The binder covered a mixed surface on a bacterial virulence factor domain-containing protein, where strands, helices and loops presented prolines, tryptophans and other nonpolar side chains among charged ones. The binder itself was a helical minibinder of 93 residues.

Target sequence: MATYKILYWQEVPSQIRAEDGEDEITLPMPPKFMERIDQLATQRGLHGSDDYLAQWRWSDEEEREGSAQEVAEAVKAELESNCP

Starting binder sequence: MSKEEIIKKLEEALEKVKKGEFTDEDIKETGQAVKEYYKDDPEEFKKDIEEFVEKHSDLKKALIKLIKYLFSFLIEEIPEEVKKFVLKLLKRQ

Backbone model:
């Protein structure tokens, strides 16, 4: 049983953090997600330091059966499959 | 890990970004190394970032990409002051 949360910039995921009491795992999304964040920040006029930084948010924590590594990898794969 | 080793790791990462070969595994490996090396010294982090950016100013596009790729991985680990410093550095490029 692990808990996990996802770091977003607005609607774009950037990393997953998962914990299971023994390990803490942080998995980044592939580089194209940060490229998308950069594109959106420019398009939406949020590329100034304060505006840009204000958009980072953690999701609520959720639980899932598995180790921290297994849960982080599963969540990452789901987020990748949802990417248009 | 020594400063020479962390700088070499960053230079290797920069070369991979230049070639379009930088992956999420590279983000994790490079980000972990940076986090561990600088975790107790944000002033050295700022100084070394500035020196690294200046040393590799001929590779501006790849440098900006590298810093941006690592940014979200490190955002919780670095002080707000350092985040703003990095973003100001990126705008000067």
């Amino acid at each position: 049983m692990a808990t996990y949360k996802i770091l977003y910039w607005q609607e774009v995921p950037s990393q997953i953090r998962a914990e299971d009491g023994e390990d803490e795992i942080t998995l980044p999304m592939p580089p194209k997600f940060m490229e998308r964040i950069d594109q959106l920040a420019t398009q939406r006029g949020l590329h100034g330091s304060d505006d840009y930084l204000a958009q980072w948010r953690w999701s609520d924590e959720e639980e899932r059966e598995g180790s921290a590594q297994e849960v982080a990898e599963a969540v990452k794969a789901e987020l990748e499959s949802n990417c248009p | 890990m020594s400063k020479e080793e962390i700088i070499k790791k960053l230079e290797e990462a920069l070369e991979k970004v230049k070639k379009g070969e930088f992956t999420d595994e590279d983000i994790k490996e490079t980000g972990q190394a940076v986090k561990e090396y600088y975790k107790d010294d944000p002033e050295e982090f700022k100084k070394d970032i500035e020196e690294f950016v200046e040393k590799h100013s001929d590779l501006k596009k790849a440098l900006i990409k590298l810093i941006k790729y690592l940014f979200s991985f490190l955002i919780e680990e670095i002080p707000e002051e350092v985040k703003k410093f990095v973003l100001k550095l990126l705008k000067r490029q």

The structures were modeled and all binding effects were predicted, not measured.

At the start, binder helix 2 lay against the target's L27 to P31 stretch, helix 4 reached from target D38 to W56 and W58, and helix 5 covered target S49 to L53. Each step introduced mutations into the parent sequence, meaning the best binder found up to that point.

## Step 1: positions 24 and 77

The prediction for D to Q at position 24 with E to V at position 77 was a large setback. In the parent sequence, binder D24 rested on target P30 and formed a salt bridge with target K76, while binder E77 paired with target R17. Both mutations removed a negative charge, so losing those pairings was a plausible cause. Neither new residue could be placed reliably, which left their contacts unknown.

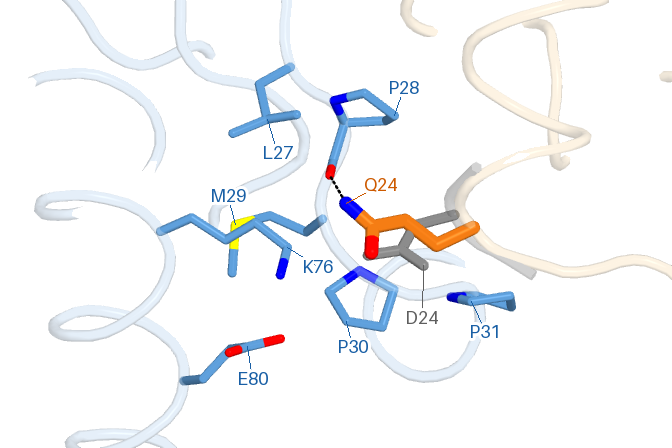
D to Q at position 24, with the old side chain in gray, the new one in orange and target residues, including P30, K76 and E80, in blue. Dashes in these pictures mark polar contacts in a single prediction; some don't hold up in repeat predictions, and the text doesn't count them.

## Step 2: positions 22 and 91

Relative to the parent sequence, F to L at position 22 with K to R at position 91 was predicted to disfavor complex formation. Binder residue 22 only grazed target P31 in either form. Binder R91 gained a hydrogen bond to target S49, which the lysine had merely brushed. These contacts did not explain the decline.

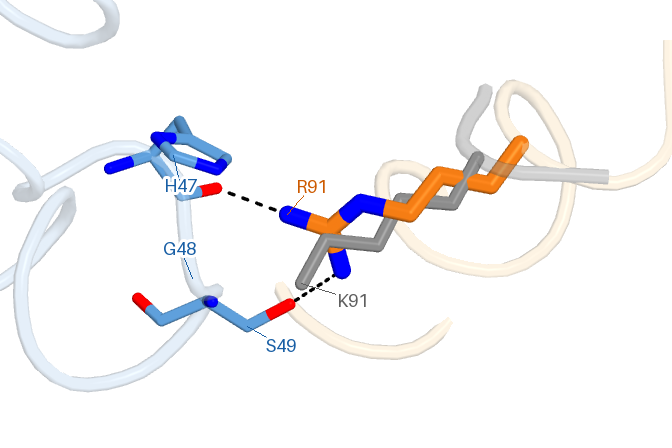
K to R at position 91, beside target H47, G48 and S49.

## Step 3: positions 72 and 76

The variant with S to P at position 72 and E to R at position 76 was computed to be strongly affinity-lowering. Binder P72 touched target S14, M34 and W56 but lacked the serine's backbone hydrogen bond to target Q15. Binder R76 stayed against target W58 without the glutamate's hydrogen bond. Proline has no backbone amide hydrogen and may have disturbed helix 4, though the charge reversal could also have contributed.

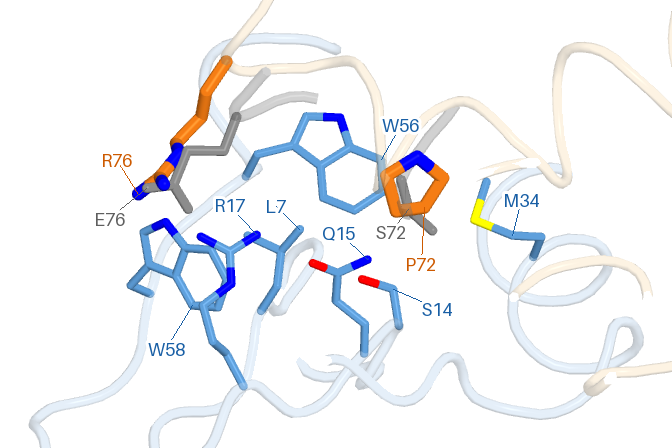
S to P at position 72 and E to R at position 76, with target Q15, M34, W56 and W58.

## Step 4: positions 68 and 69

K to E at position 68 with Y to I at position 69 amounted to a predicted setback. Binder K68 had formed a salt bridge with target D38, whereas E68 put like charges together. Binder Y69 had spanned target P31, M34 and E35, hydrogen bonding to the last, but I69 reached only M34. Repulsion and reduced packing probably outweighed a new salt bridge between binder K65 and target E35.

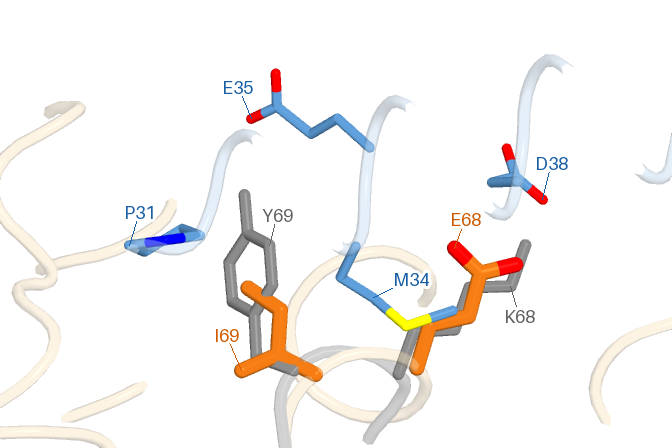
K to E at position 68 and Y to I at position 69, facing target P31, M34, E35 and D38.

## Step 5: positions 69 and 91

In the model, Y to L at position 69 with K to E at position 91 seemed to leave complex formation about unchanged, and the parent sequence was retained. Binder L69 still lay on target P31 and M34. It lost the hydrogen bond to target E35, but binder K65 paired with that glutamate, perhaps compensating. Binder residue 91 remained at the fringe of the interface.

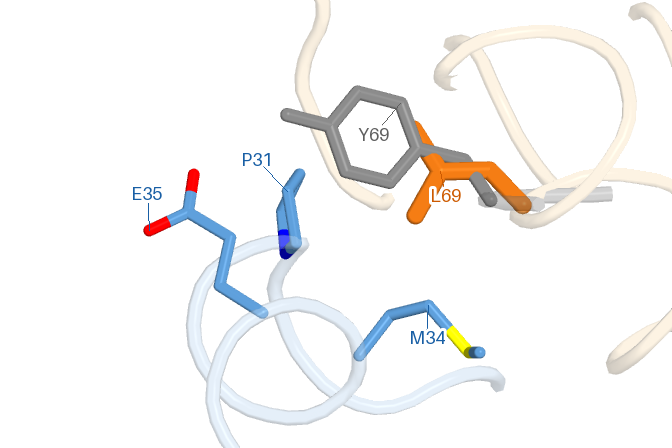
Y to L at position 69, against target P31, M34 and E35.

## Step 6: positions 73 and 76

The variant carrying F to H at position 73 and E to D at position 76 was predicted to be affinity-lowering. Binder H73 kept the contacts with target T26 and P28, while binder D76 kept the hydrogen bond to target W58 and added a salt bridge with target R17. The contacts offered no clear cause, although the more polar histidine may have been a poorer partner for a proline ring.

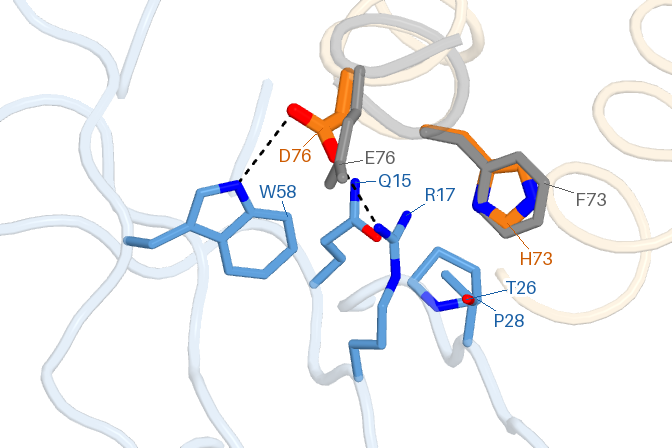
F to H at position 73 and E to D at position 76, with target R17, T26, P28 and W58.

## Step 7: positions 24 and 69

For D to M at position 24 with Y to H at position 69, the computed result was a large setback. Binder M24 spread over target P28, M29, P30 and K76 but could not form the aspartate's salt bridge. Binder H69 held target P31 and M34 while losing E35. Since leucine had been tolerated with those same contacts in step 5, suspicion fell on the lost charge at position 24, though histidine could have carried its own cost.

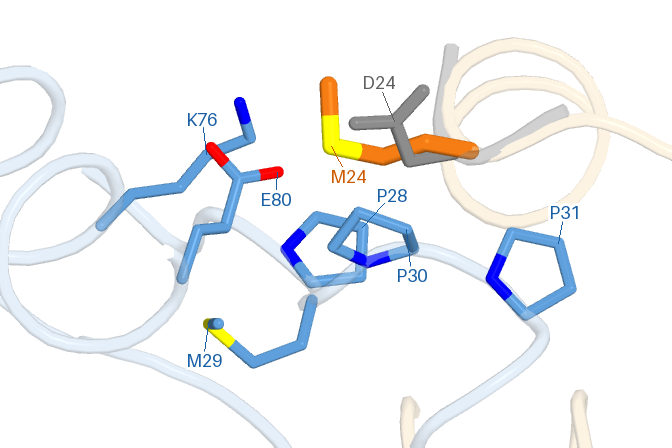
D to M at position 24, near target P28, M29, P30 and K76.

## Step 8: positions 69 and 72

Compared with the parent sequence, Y to F at position 69 with S to F at position 72 was expected to disfavor the complex. Binder F69 preserved the ring packing but had no hydroxyl to offer target E35. Binder F72 reached target M34, I37, Y52 and W56, while the backbone hydrogen bond to target Q15 disappeared and binder F71 came off target Y52 and L53. The added ring may have crowded this part of the interface.

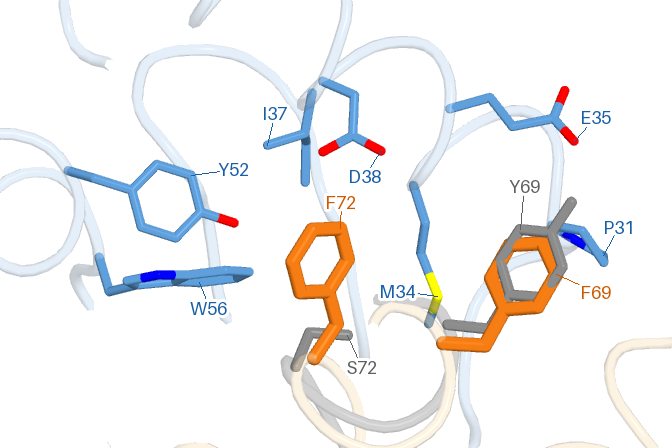
Y to F at position 69 and S to F at position 72, among target M34, E35, I37, Y52 and W56.

## Step 9: positions 22 and 69

The variant combining F to W at position 22 and Y to L at position 69 was modeled as strongly affinity-lowering. Binder W22 settled on target P31, while binder I27 lost that proline and binder L69 touched only target M34. The same leucine had reached P31 in step 5, suggesting that the bulky tryptophan gained its contact at the expense of other binder residues.

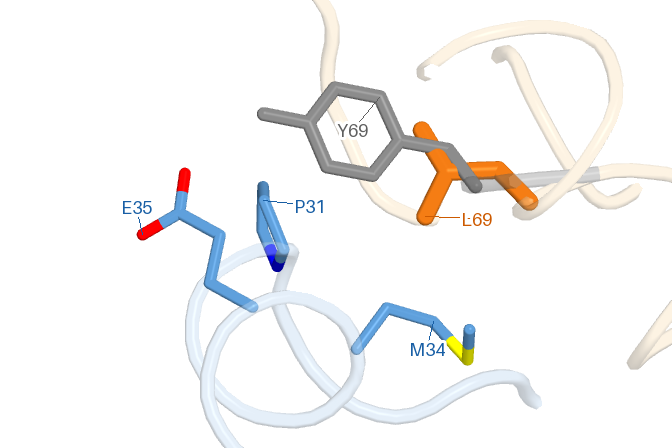
Y to L at position 69, shown with target P31, M34 and E35.

## Step 10: positions 28 and 91

K to W at position 28 with K to H at position 91 came out as a roughly neutral change in predicted binding and was not carried forward. Binder K28 had leaned on target L27 and P28. The tryptophan kept P28 and hydrogen bonded to the backbone of target T26, possibly an even trade. Binder H91 only skimmed target H47.

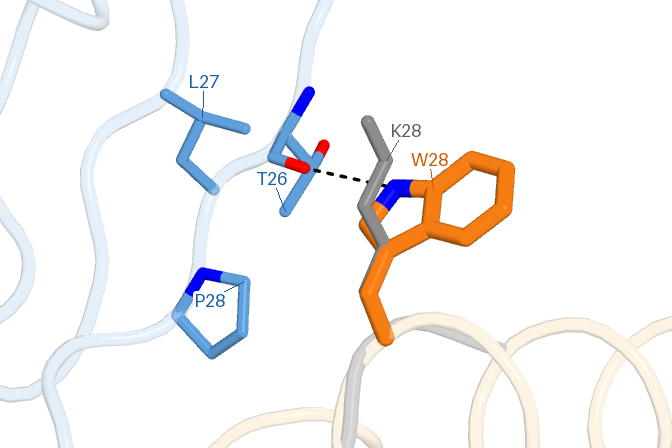
K to W at position 28, alongside target T26, L27 and P28.

## Step 11: positions 75 and 87

Against the parent sequence, I to M at position 75 with L to V at position 87 was computed to disfavor complex formation. Binder M75 stayed on target W56 and extended to target L7. The shorter binder V87 retained target S49 and L53 but no longer reached Y52. That gap, or valine's weaker preference for helices, may have outweighed the methionine's extra reach.

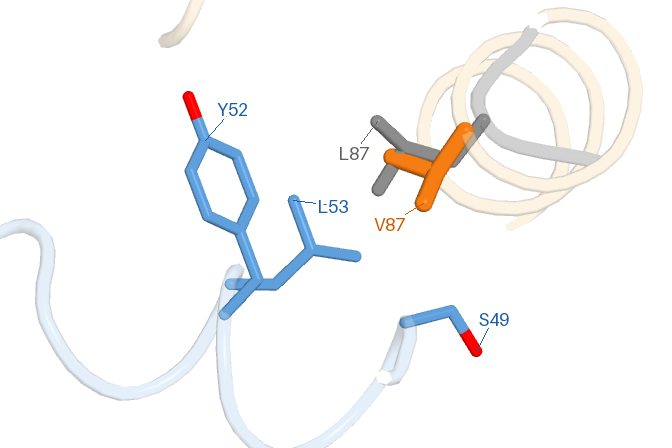
L to V at position 87, opposite target S49, Y52 and L53.

## Step 12: positions 68 and 69

The variant with K to E at position 68 and Y to F at position 69 was predicted to lower affinity. Binder E68 again faced the like charge of target D38. Binder F69 covered target P31, M34 and E35, lacking only the tyrosine's hydrogen bond. With the ring packing intact this time, the charge reversal looked the likelier cause.

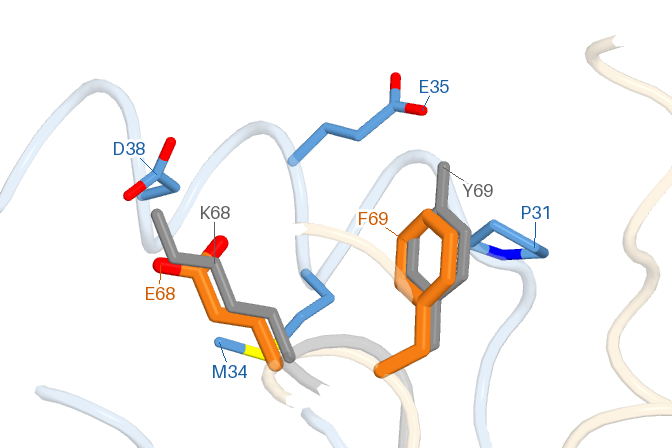
K to E at position 68 and Y to F at position 69, with target P31, M34, E35 and D38.

## Step 13: positions 69 and 80

The modeled outcome of Y to A at position 69 with E to V at position 80 was a setback. Binder A69 scarcely reached target M34, giving up the tyrosine's packing and its hydrogen bond to target E35. Binder residue 80 made only glancing contact with target L53 before and after, so the missing bulk at position 69 was the more natural explanation.

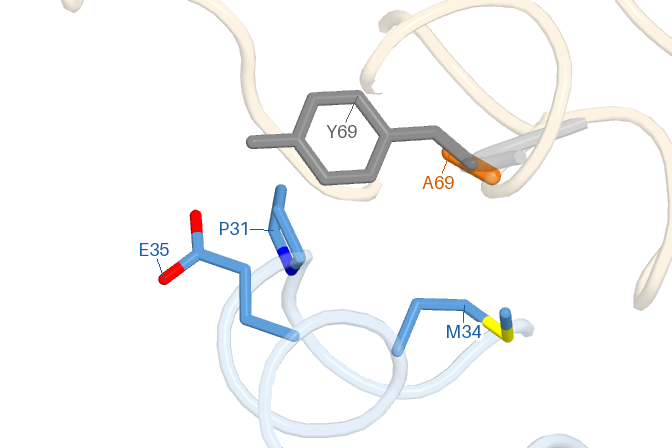
Y to A at position 69, near target P31, M34 and E35.

## Step 14: positions 71 and 76

Relative to the parent sequence, F to M at position 71 with E to M at position 76 was predicted to favor complex formation, and both mutations were carried forward. Binder M76 gave up the hydrogen bond to target W58 but lay against both W58 and target L7, a nonpolar patch that plausibly suited methionine better than a charged side chain. Binder M71 left target Y52 and L53 and found no lasting partner, while binder S72 shifted its packing from target W56 to M34. Neither mutation was tested alone, so the gain belonged to the pair.

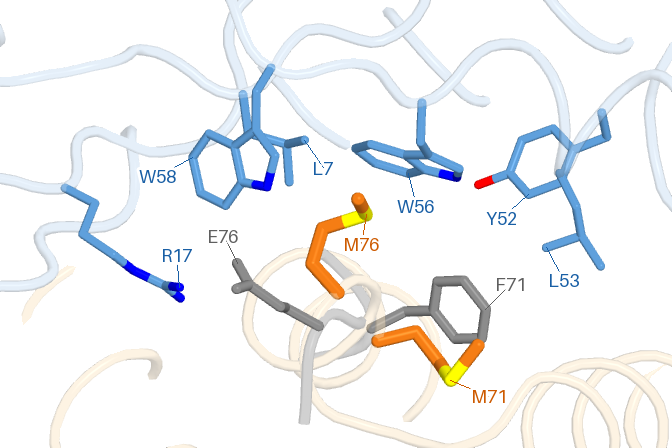
F to M at position 71 and E to M at position 76, with target L7, Y52, L53 and W58.

## Step 15: positions 35 and 72

The variant adding K to Y at position 35 and S to G at position 72 was computed to be affinity-enhancing, and it became the parent sequence. Binder residue 35 had no persistent contact with the target in either form. Binder S72 had touched target M34 and made a backbone hydrogen bond to target Q15, whereas G72 only brushed these and W56. The contacts did not account for the gain. Glycine may have relieved a tight fit, or removing the lysine may have eased repulsion from target R17, which it had approached in steps 2 and 3.

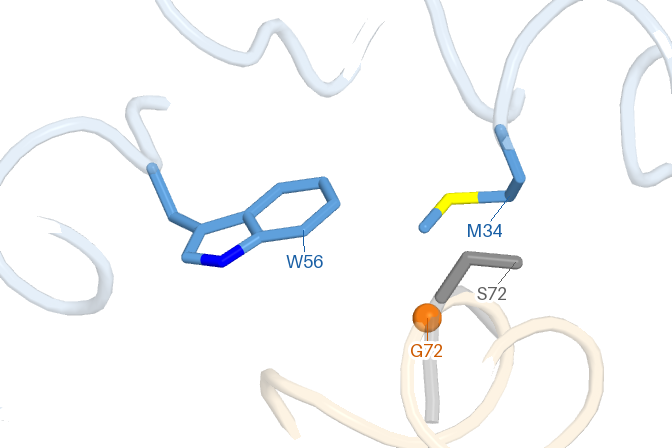
S to G at position 72, beside target M34 and W56.

## Step 16: positions 68 and 73

The prediction for K to E at position 68 with F to I at position 73 was a large setback. Binder E68 once more replaced the salt bridge to target D38 with a meeting of like charges, and binder Y69 slipped off target M34. Binder I73 kept the packing on target T26 and P28 and a backbone hydrogen bond to target Q15. Repulsion probably contributed, and losing the aromatic ring may have added to the cost.

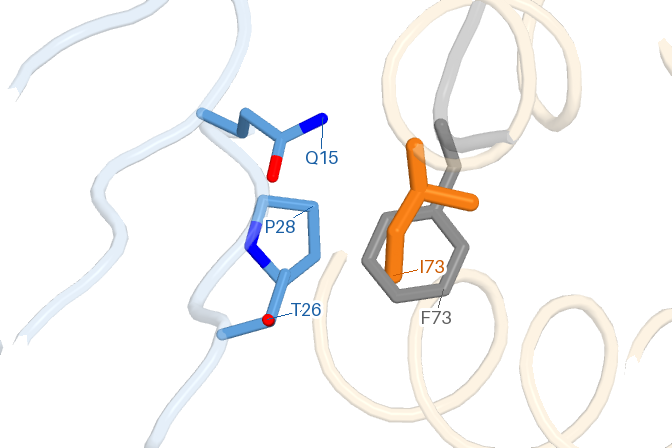
F to I at position 73, against target Q15, T26 and P28.

## Step 17: positions 75 and 91

Compared with the parent sequence, I to E at position 75 with K to L at position 91 was expected to disfavor the complex strongly. Binder I75 had rested on target W56. The glutamate hydrogen bonded to that tryptophan and also touched target L7, while binder L91 lost the lysine's faint contacts. Drawing a carboxylate out of water into nonpolar surroundings probably cost more than the hydrogen bond repaid.

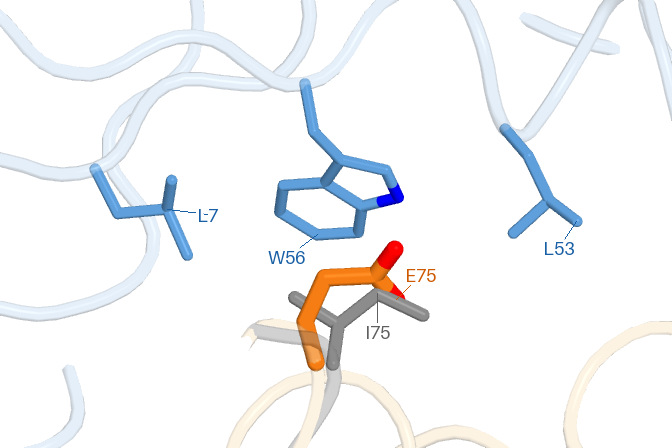
I to E at position 75, among target L7, L53 and W56.

## The resulting binder

The best design came from step 15 and was predicted to bind far better than the starting one. It carried K to Y at position 35, F to M at position 71, S to G at position 72 and E to M at position 76.

Final binder sequence: MSKEEIIKKLEEALEKVKKGEFTDEDIKETGQAVYEYYKDDPEEFKKDIEEFVEKHSDLKKALIKLIKYLMGFLIMEIPEEVKKFVLKLLKRQ

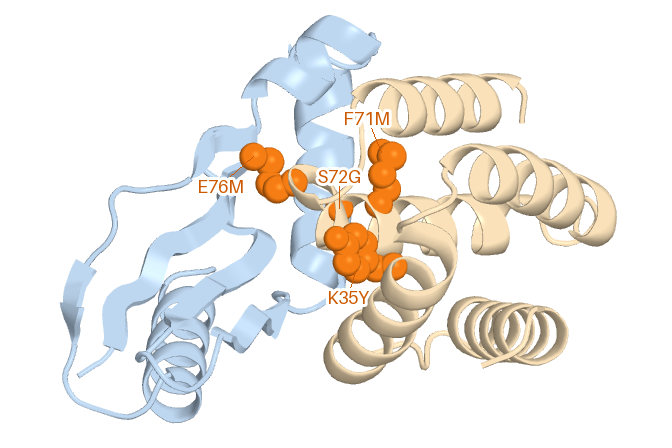
The final complex, with the target in pale blue, the binder in pale orange and side chains that differ from the start as orange spheres.

The predictions favored a binder that matched nonpolar patches with nonpolar side chains and charges with opposite charges. Helix 4 carried much of the interface, with I75 on target W56, M76 on target L7 and W58, and F73 on target T26 and P28. Binder position 69 suited a large side chain over target P31 and M34, with tyrosine also bonding to E35. On the other helices, binder I27 and K28 lay around target P28, and binder L87 reached target Y52 and L53. The retained salt bridges joined binder D24 to target K76, binder K68 to target D38, binder E77 to target R17 and binder K84 to target D50. Glycine was favored at position 72, in company with tyrosine at position 35.

Because mutations came in pairs, each preference remained an inference. Within that limit, the predictions argued against an acid at binder position 68 or 75, loss of the acid at 24, a shorter side chain at 87, proline or a bulky ring at 72, and tryptophan at 22. They favored fitting the local chemistry over simply adding contacts.